Changes to a nanobody against a bacterial pleckstrin homology domain

The target was a bacterial pleckstrin homology domain-containing protein from the Terrabacteria group. Its site comprised β-strands and neighbouring helices and loops, with a mixture of nonpolar, polar and charged side chains.

Target sequence: MAELVREGPNLVVKLSAVEKAEAFHNDIRIPWSAVQSITVLDDAIHAVHGLKLPGSRLPGVFAIGTFKSANGTLFAAVHHHTPRGIKVTLLGEPYDTLIIGTPKPEEVIASLKQLGPG

Starting nanobody sequence: QVQLVESGGGLVQAGGSLRLSCAASGSSVIIVTMGWYRQAPGKQRELVAAINTFGNTKYADSVKGRFTLSRDNAKNTVYLQMNSLKPEDTAVYYCNVGQSPEYWGQGTQVTVSS

Backbone model:
């Protein structure tokens, strides 16, 4: 499963080797200066919208990869069995939004606060 | 979920002052950037001022030197001090969190009479 962690000055979406292959993407590294907000999504599955191919052929994965819409560009990593997640809003990056499915999004946000931007 | 509480709008004479405030709250949220946008009738919504948790500010050119944005990080509250107001500052002022299209205040009317 994709993980959202802090590594030094960056917020990082860590992808497994299989997820990297499916998304055609390495880990996503975002400087904290680009982060605008991080919030809980009770329904990350329905938050994923766009014209690109939203699904994955991996068992249990609902969406992984890049989605484009009139409102911007989104990276998503969401599993069917983990509908809750985290939404990150960004400025000045190739993605405007990250949607990352995680079973305990409140705990992830609490961990990010402890390691915080300052 | 983020909740926004705005206050401070109203009617003021040209040359006068107003102070807007916006408090953001929510459980399990990280709010880095907060700011004010405004929209006059028939015009697009424009950035007025933004401030992040590090104290870095950005102002529209039209308000530099007249408006001052400050932030209380402990309360996630921003204050927009608007001095030397002009009729062209008349607009609905919206508080925003994270430059997100989803987290806008209801808006507060500022009207500057000549």
């Amino acid at each position: 499963m994709a993980e959202l962690v802090r590594e030094g000055p960056n917020l990082v979406v860590k992808l497994s080797a299989v997820e990297k292959a499916e998304a055609f993407h390495n880990d996503i590294r975002i400087p904290w200066s680009a982060v605008q907000s991080i919030t809980v999504l009770d329904d990350a599955i329905h938050a994923v919208h766009g014209l690109k191919l939203p699904g994955s052929r991996l068992p249990g994965v609902f969406a992984i990869g890049t989605f484009k819409s009139a409102n911007g560009t989104l990276f998503a990593a969401v599993h069917h069995h983990t509908p809750r997640g985290i939404k990150v809003t960004l400025l000045g990056e190739p993605y405007d939004t990250l949607i990352i499915g995680t079973p305990k999004p409140e705990e992830v946000i609490a961990s990010l606060k402890q390691l915080g931007p300052g | 979920q983020v909740q926004l509480v705005e206050s401070g709008g109203g009617l003021v004479q040209a040359g006068g002052s107003l102070r807007l405030s916006c408090a953001a709250s929510g459980s399990s949220v990280i709010i880095v950037t907060m700011g004010w946008y405004r929209q006059a009738p028939g015009k697009q919504r424009e950035l007025v001022a933004a401030i992040n948790t590090f104290g870095n500010t950005k102002y529209a050119d039209s308000v530099k030197g007249r408006f001052t944005l400050s932030r209380d990080n402990a309360k996630n509250t921003v204050y927009l001090q608007m001095n030397s107001l002009k009729p062209e500052d008349t607009a609905v002022y919206y508080c925003n969190v994270g430059q997100s299209p989803e987290y806008w205040g209801q808006g507060t009317q500022v009207t500057v009479s000549s």

All structures and effects on binding were computed, not measured. Residues are numbered sequentially along each chain, not by an antibody scheme. Each step was made on the parent, the best design up to that point.

1. V29S, in the binder's CDR1, came out behind in the prediction. Valine had rested against target T39 and made a backbone hydrogen bond to target K113, whereas the serine variant could not be placed reliably. The β-branched valine may have helped hold the loop in shape, and it was retained.

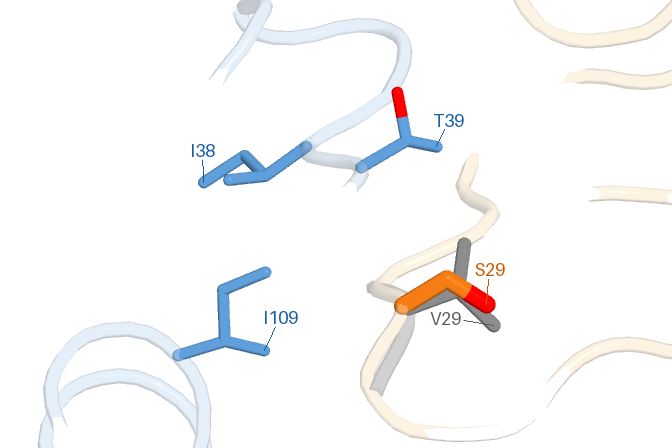
V29S near target I38, T39 and I109, with the old side chain gray, the new one orange and target residues blue. These views use one predicted model apiece and draw its polar contacts as dashes; the text counts only contacts that most of the models share.

2. S28D in CDR1 and Q99G in CDR3 were together predicted to boost binding. Aspartate lay against target E106, as serine had, despite their like charges. Glycine gave up glutamine's contact with target L91 and only grazed target Q36, to which binder T33 lost a hydrogen bond. These contacts did not explain the gain, and neither change could be credited alone. Both were carried forward.

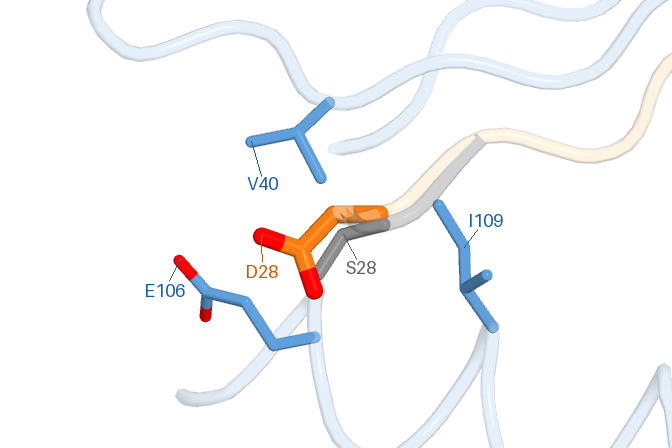
S28D beside target V40, E106 and I109.

3. With F54W in CDR2 and G99P in CDR3, the design came out behind in the prediction. Tryptophan kept phenylalanine's contacts with target W32 and S33 and also reached P117 and G118, while proline settled against target Q36. More contact was therefore no guarantee of improvement, and the parent stood.

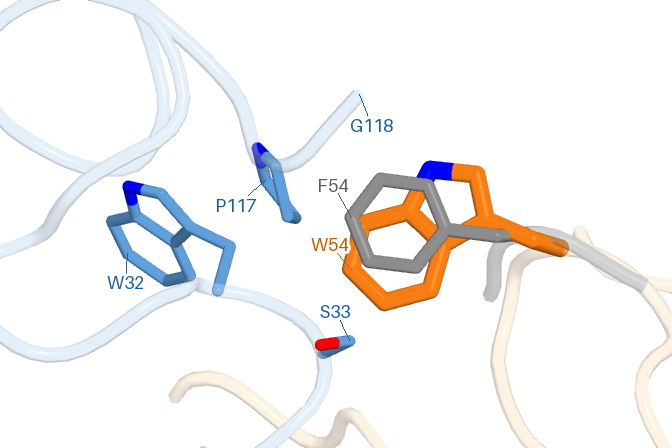
F54W with target W32, S33, P117 and G118.

4. I30F, in CDR1, was predicted to boost binding and entered the parent. Isoleucine had sat among target W32, I38, I109, L112 and K113. In this model phenylalanine touched all but I109 and preserved the backbone hydrogen bond with I38. Binder D28 and T33 gained hydrogen bonds to the backbone of target V40 and V35, respectively. The larger ring probably filled this mostly hydrophobic pocket better and seated the loop along the target strand.

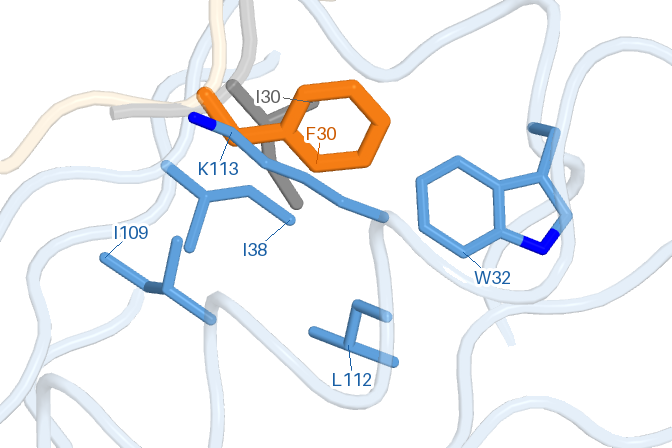
I30F among target W32, I38, I109, L112 and K113.

5. F54S in CDR2, paired with S100F in CDR3, came out far behind in the prediction. In the parent, binder F54 lay against target R6, W32, G116 and P117, and S100 just brushed target T89. The variant had no dependable pose and was dropped. Removing one ring may have cost packing, or adding the other may have caused crowding.

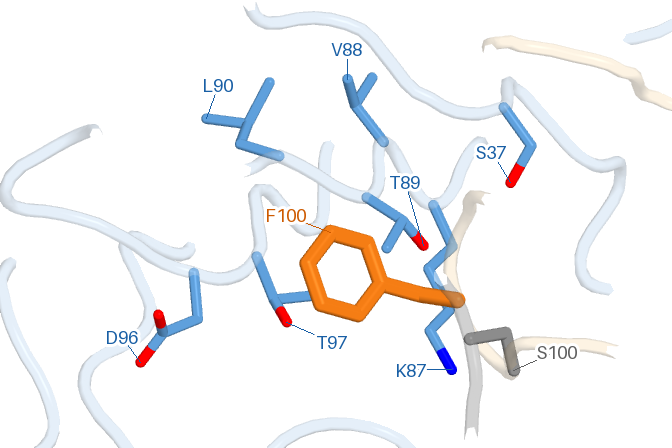
S100F, overlaid on the parent's pose, near target S37, K87, T89 and D96.

6. The CDR1 change I31T was predicted to diminish binding greatly. Isoleucine had made only glancing contact with target Q36, yet the threonine variant could not be positioned with confidence. Direct contacts did not account for this, so the isoleucine, which stayed, may have supported the loop's own structure.

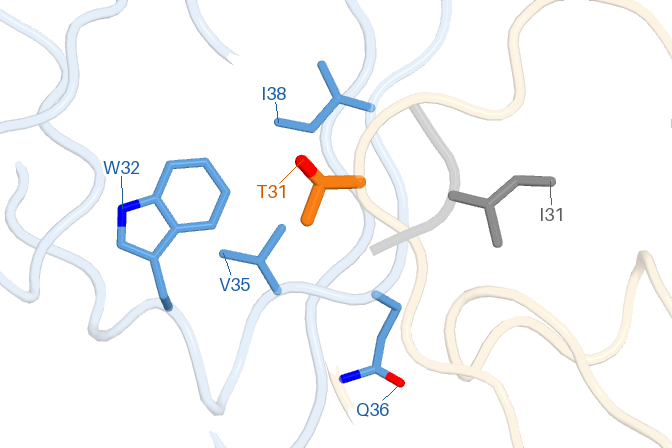
I31T, overlaid on the parent's pose, near target W32, V35, Q36 and I38.

7. Combining D28Q and V32M in CDR1 put the design far behind in the prediction. Binder D28 had paired its backbone with target V40. Binder V32 had done so with target Q36 while nestling against W32, V35 and I38. No reliable pose emerged, and both changes were discarded. Methionine may have been too long for valine's space, although its effect was not isolated.

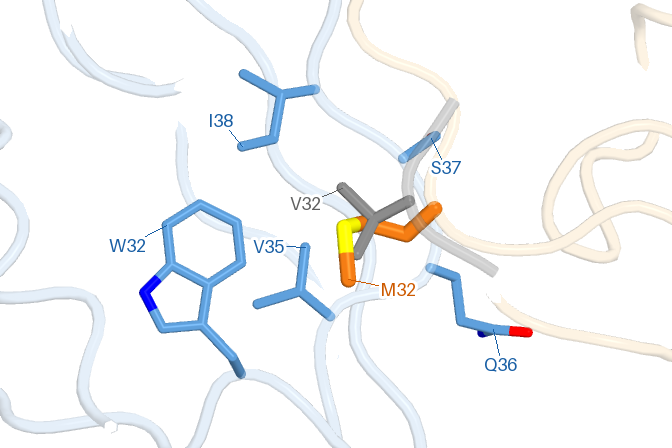
V32M with target W32, V35, Q36, S37 and I38.

8. G99L and S100L, both in CDR3, were predicted to diminish binding. The small original residues had only skimmed the target. Binder L99 now leaned on target Q36 and L91, while L100 lightly touched target S37, T39 and T89. This largely polar surface may have offered little reward for hydrophobic bulk, and the parent was kept.

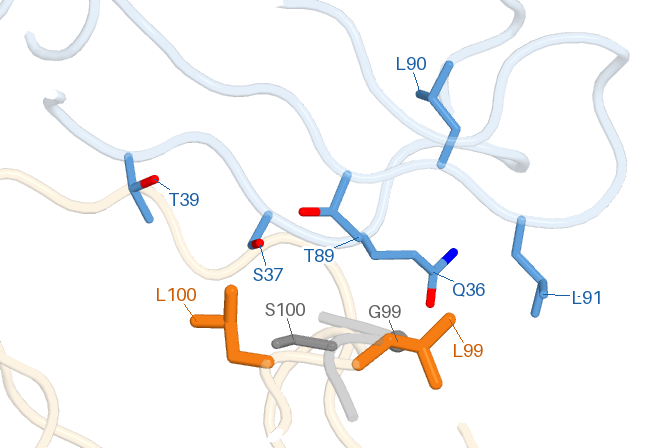
G99L and S100L near target Q36, S37, T39, T89 and L91.

9. D28G, in CDR1, left the prediction essentially unchanged and was not adopted. Glycine lost the packing against target V40 and removed the negative charge near target E106, but kept the backbone hydrogen bond with V40. The main chain seemed to matter more here than the side chain.

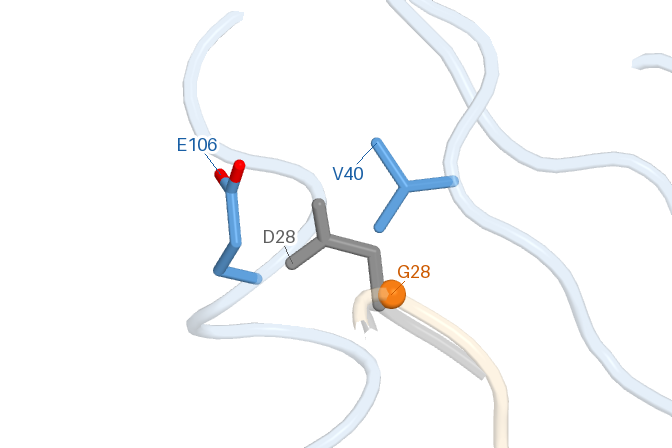
D28G beside target V40 and E106.

10. For V29K, in CDR1, the prediction was greatly diminished binding. Lysine lay against target S37 and T39 but lacked valine's backbone hydrogen bond to target K113, and neighbouring binder D28 lost its backbone pairing with target V40. As with serine, replacing valine may have disturbed the loop's shape. Valine remained.

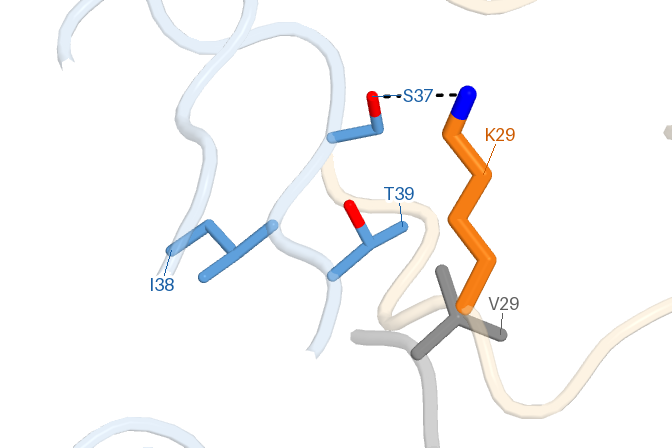
V29K with target S37, I38 and T39.

11. F54D, in CDR2, came out ahead in the prediction and was carried forward. Where phenylalanine had simply rested against target R6, aspartate formed a salt bridge with it while still touching target W32 and P117. Binder T53 also gained a hydrogen bond to target W32, although binder V29 lost its contact with target T39. Charge pairing with the arginine was the likely benefit.

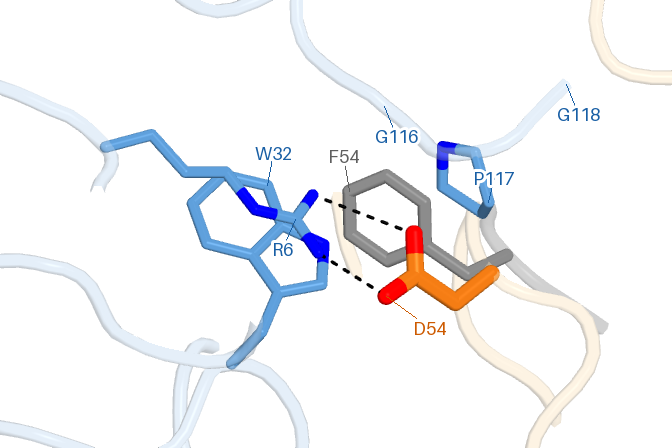
F54D with target R6, W32, G116, P117 and G118.

12. F30Y in CDR1 and D54E in CDR2 together came out behind in the prediction. Tyrosine kept the pocket contacts except that with target I109, and glutamate kept the salt bridge with target R6. Either a hydroxyl in a nonpolar pocket or a longer, more flexible acid could have been responsible. Neither was kept.

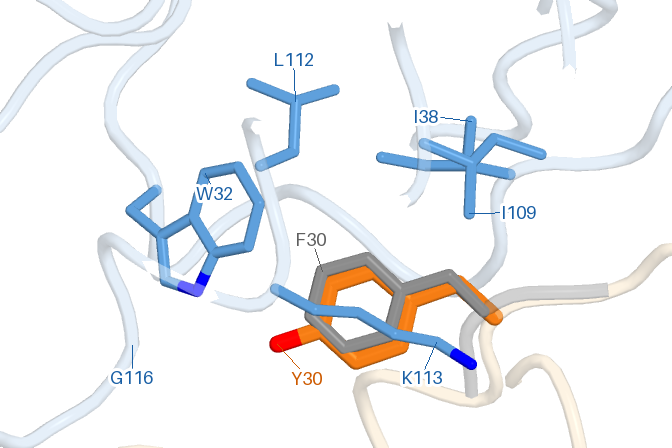
F30Y among target W32, I38, I109, L112 and K113.

13. Pairing F30Y with D54W instead was predicted to diminish binding greatly, and the parent stood. Tyrosine again missed target I109. Tryptophan touched target R6, W32 and P117, but the salt bridge disappeared, as did binder T53's hydrogen bond to W32. New backbone hydrogen bonds elsewhere did not compensate. Since this variant differed from the previous one only at position 54, the larger drop suggested a preference there for an acid over a bulky ring.

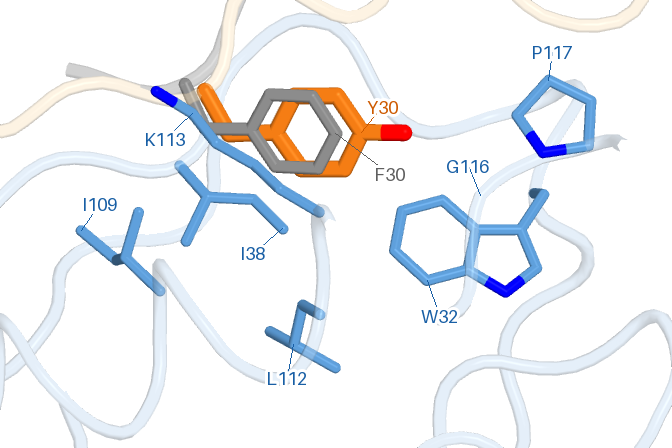
F30Y with target W32, I38, I109, L112, K113 and P117.

14. N52R, in CDR2, came out behind in the prediction and was set aside. Asparagine had scarcely reached target W32 and S33, whereas arginine hydrogen-bonded to their backbone and that of V35. However, binder V32 lost its packing against target W32 and I38, and binder T33 lost its bond to target V35. The new bonds apparently displaced more useful contacts.

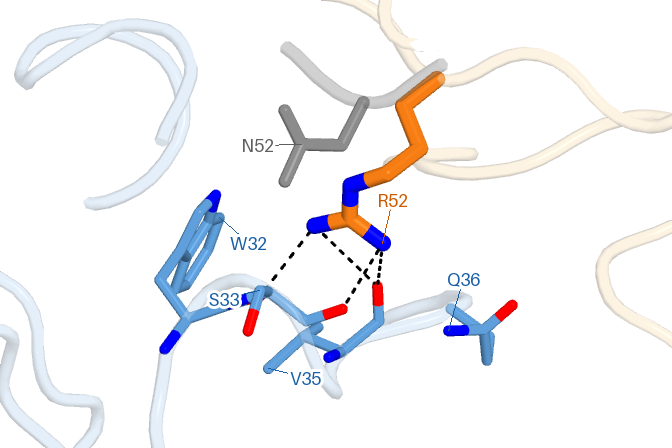
N52R near target W32, S33, V35 and Q36.

15. D28Y, in CDR1, came out about level with the parent in the prediction, so aspartate stayed. Tyrosine kept both the packing and the backbone bond with target V40, without placing a like charge near target E106. As with glycine, this pointed to a position tolerant of different side chains.

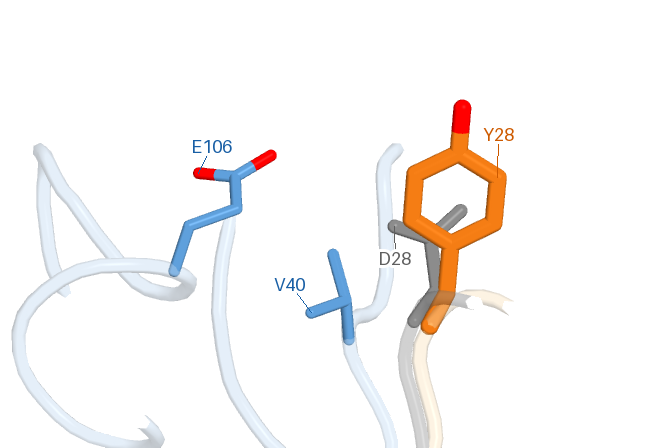
D28Y beside target V40 and E106.

16. G99N, in CDR3, made no appreciable difference to predicted binding and was not adopted. Glycine had been at the very edge of contact with target Q36, and asparagine found no consistent partner, suggesting that neither contributed much directly.

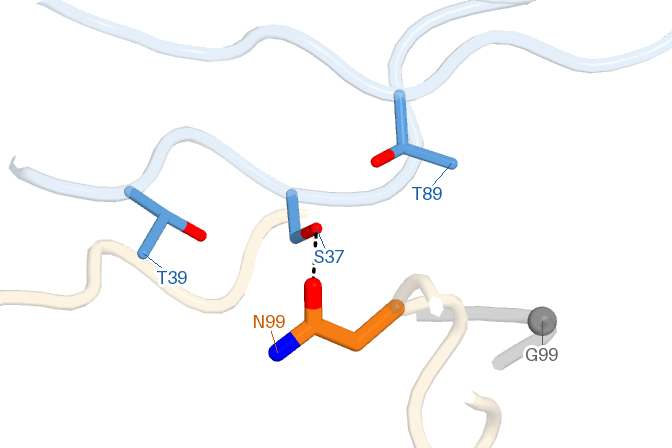
G99N near target S37, T39 and T89, with the parent overlaid on the new pose.

The best design came from step 11 and carried S28D, I30F, F54D and Q99G. It came out far ahead of the starting nanobody in the prediction, with a confidently modelled interface.

Final sequence: QVQLVESGGGLVQAGGSLRLSCAASGSDVFIVTMGWYRQAPGKQRELVAAINTDGNTKYADSVKGRFTLSRDNAKNTVYLQMNSLKPEDTAVYYCNVGGSPEYWGQGTQVTVSS

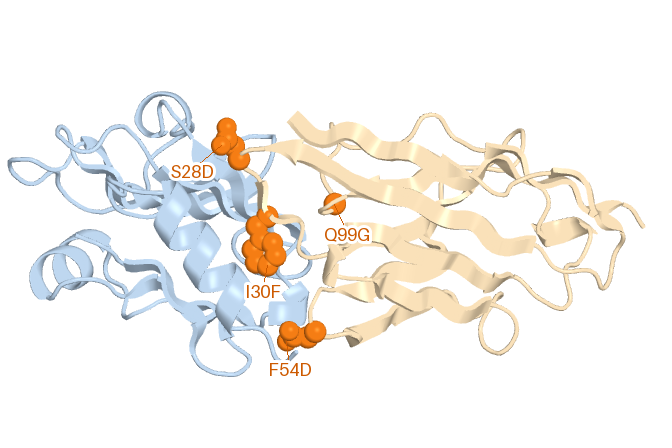
The final complex, with the target pale blue, the binder pale orange and side chains that differ from the start as orange spheres.

The predictions favoured a CDR1 running along the target strand, with binder positions 28, 30, 32 and 33 bonded backbone to backbone with target V40, I38 and Q36. They favoured phenylalanine at binder position 30 for the hydrophobic pocket and aspartate at 54 opposite target R6, supported by binder T53's bond to target W32. The binder's β-branched, nonpolar V29 and I31, and probably V32, were best preserved, while position 28 accepted aspartate, glycine or tyrosine. Changes to avoid were polar or charged replacements at 29 and 31 and arginine at 52. Tyrosine at 30, tryptophan at 54 and hydrophobic bulk at 99 and 100 were also disfavoured, though each was tried only alongside another change.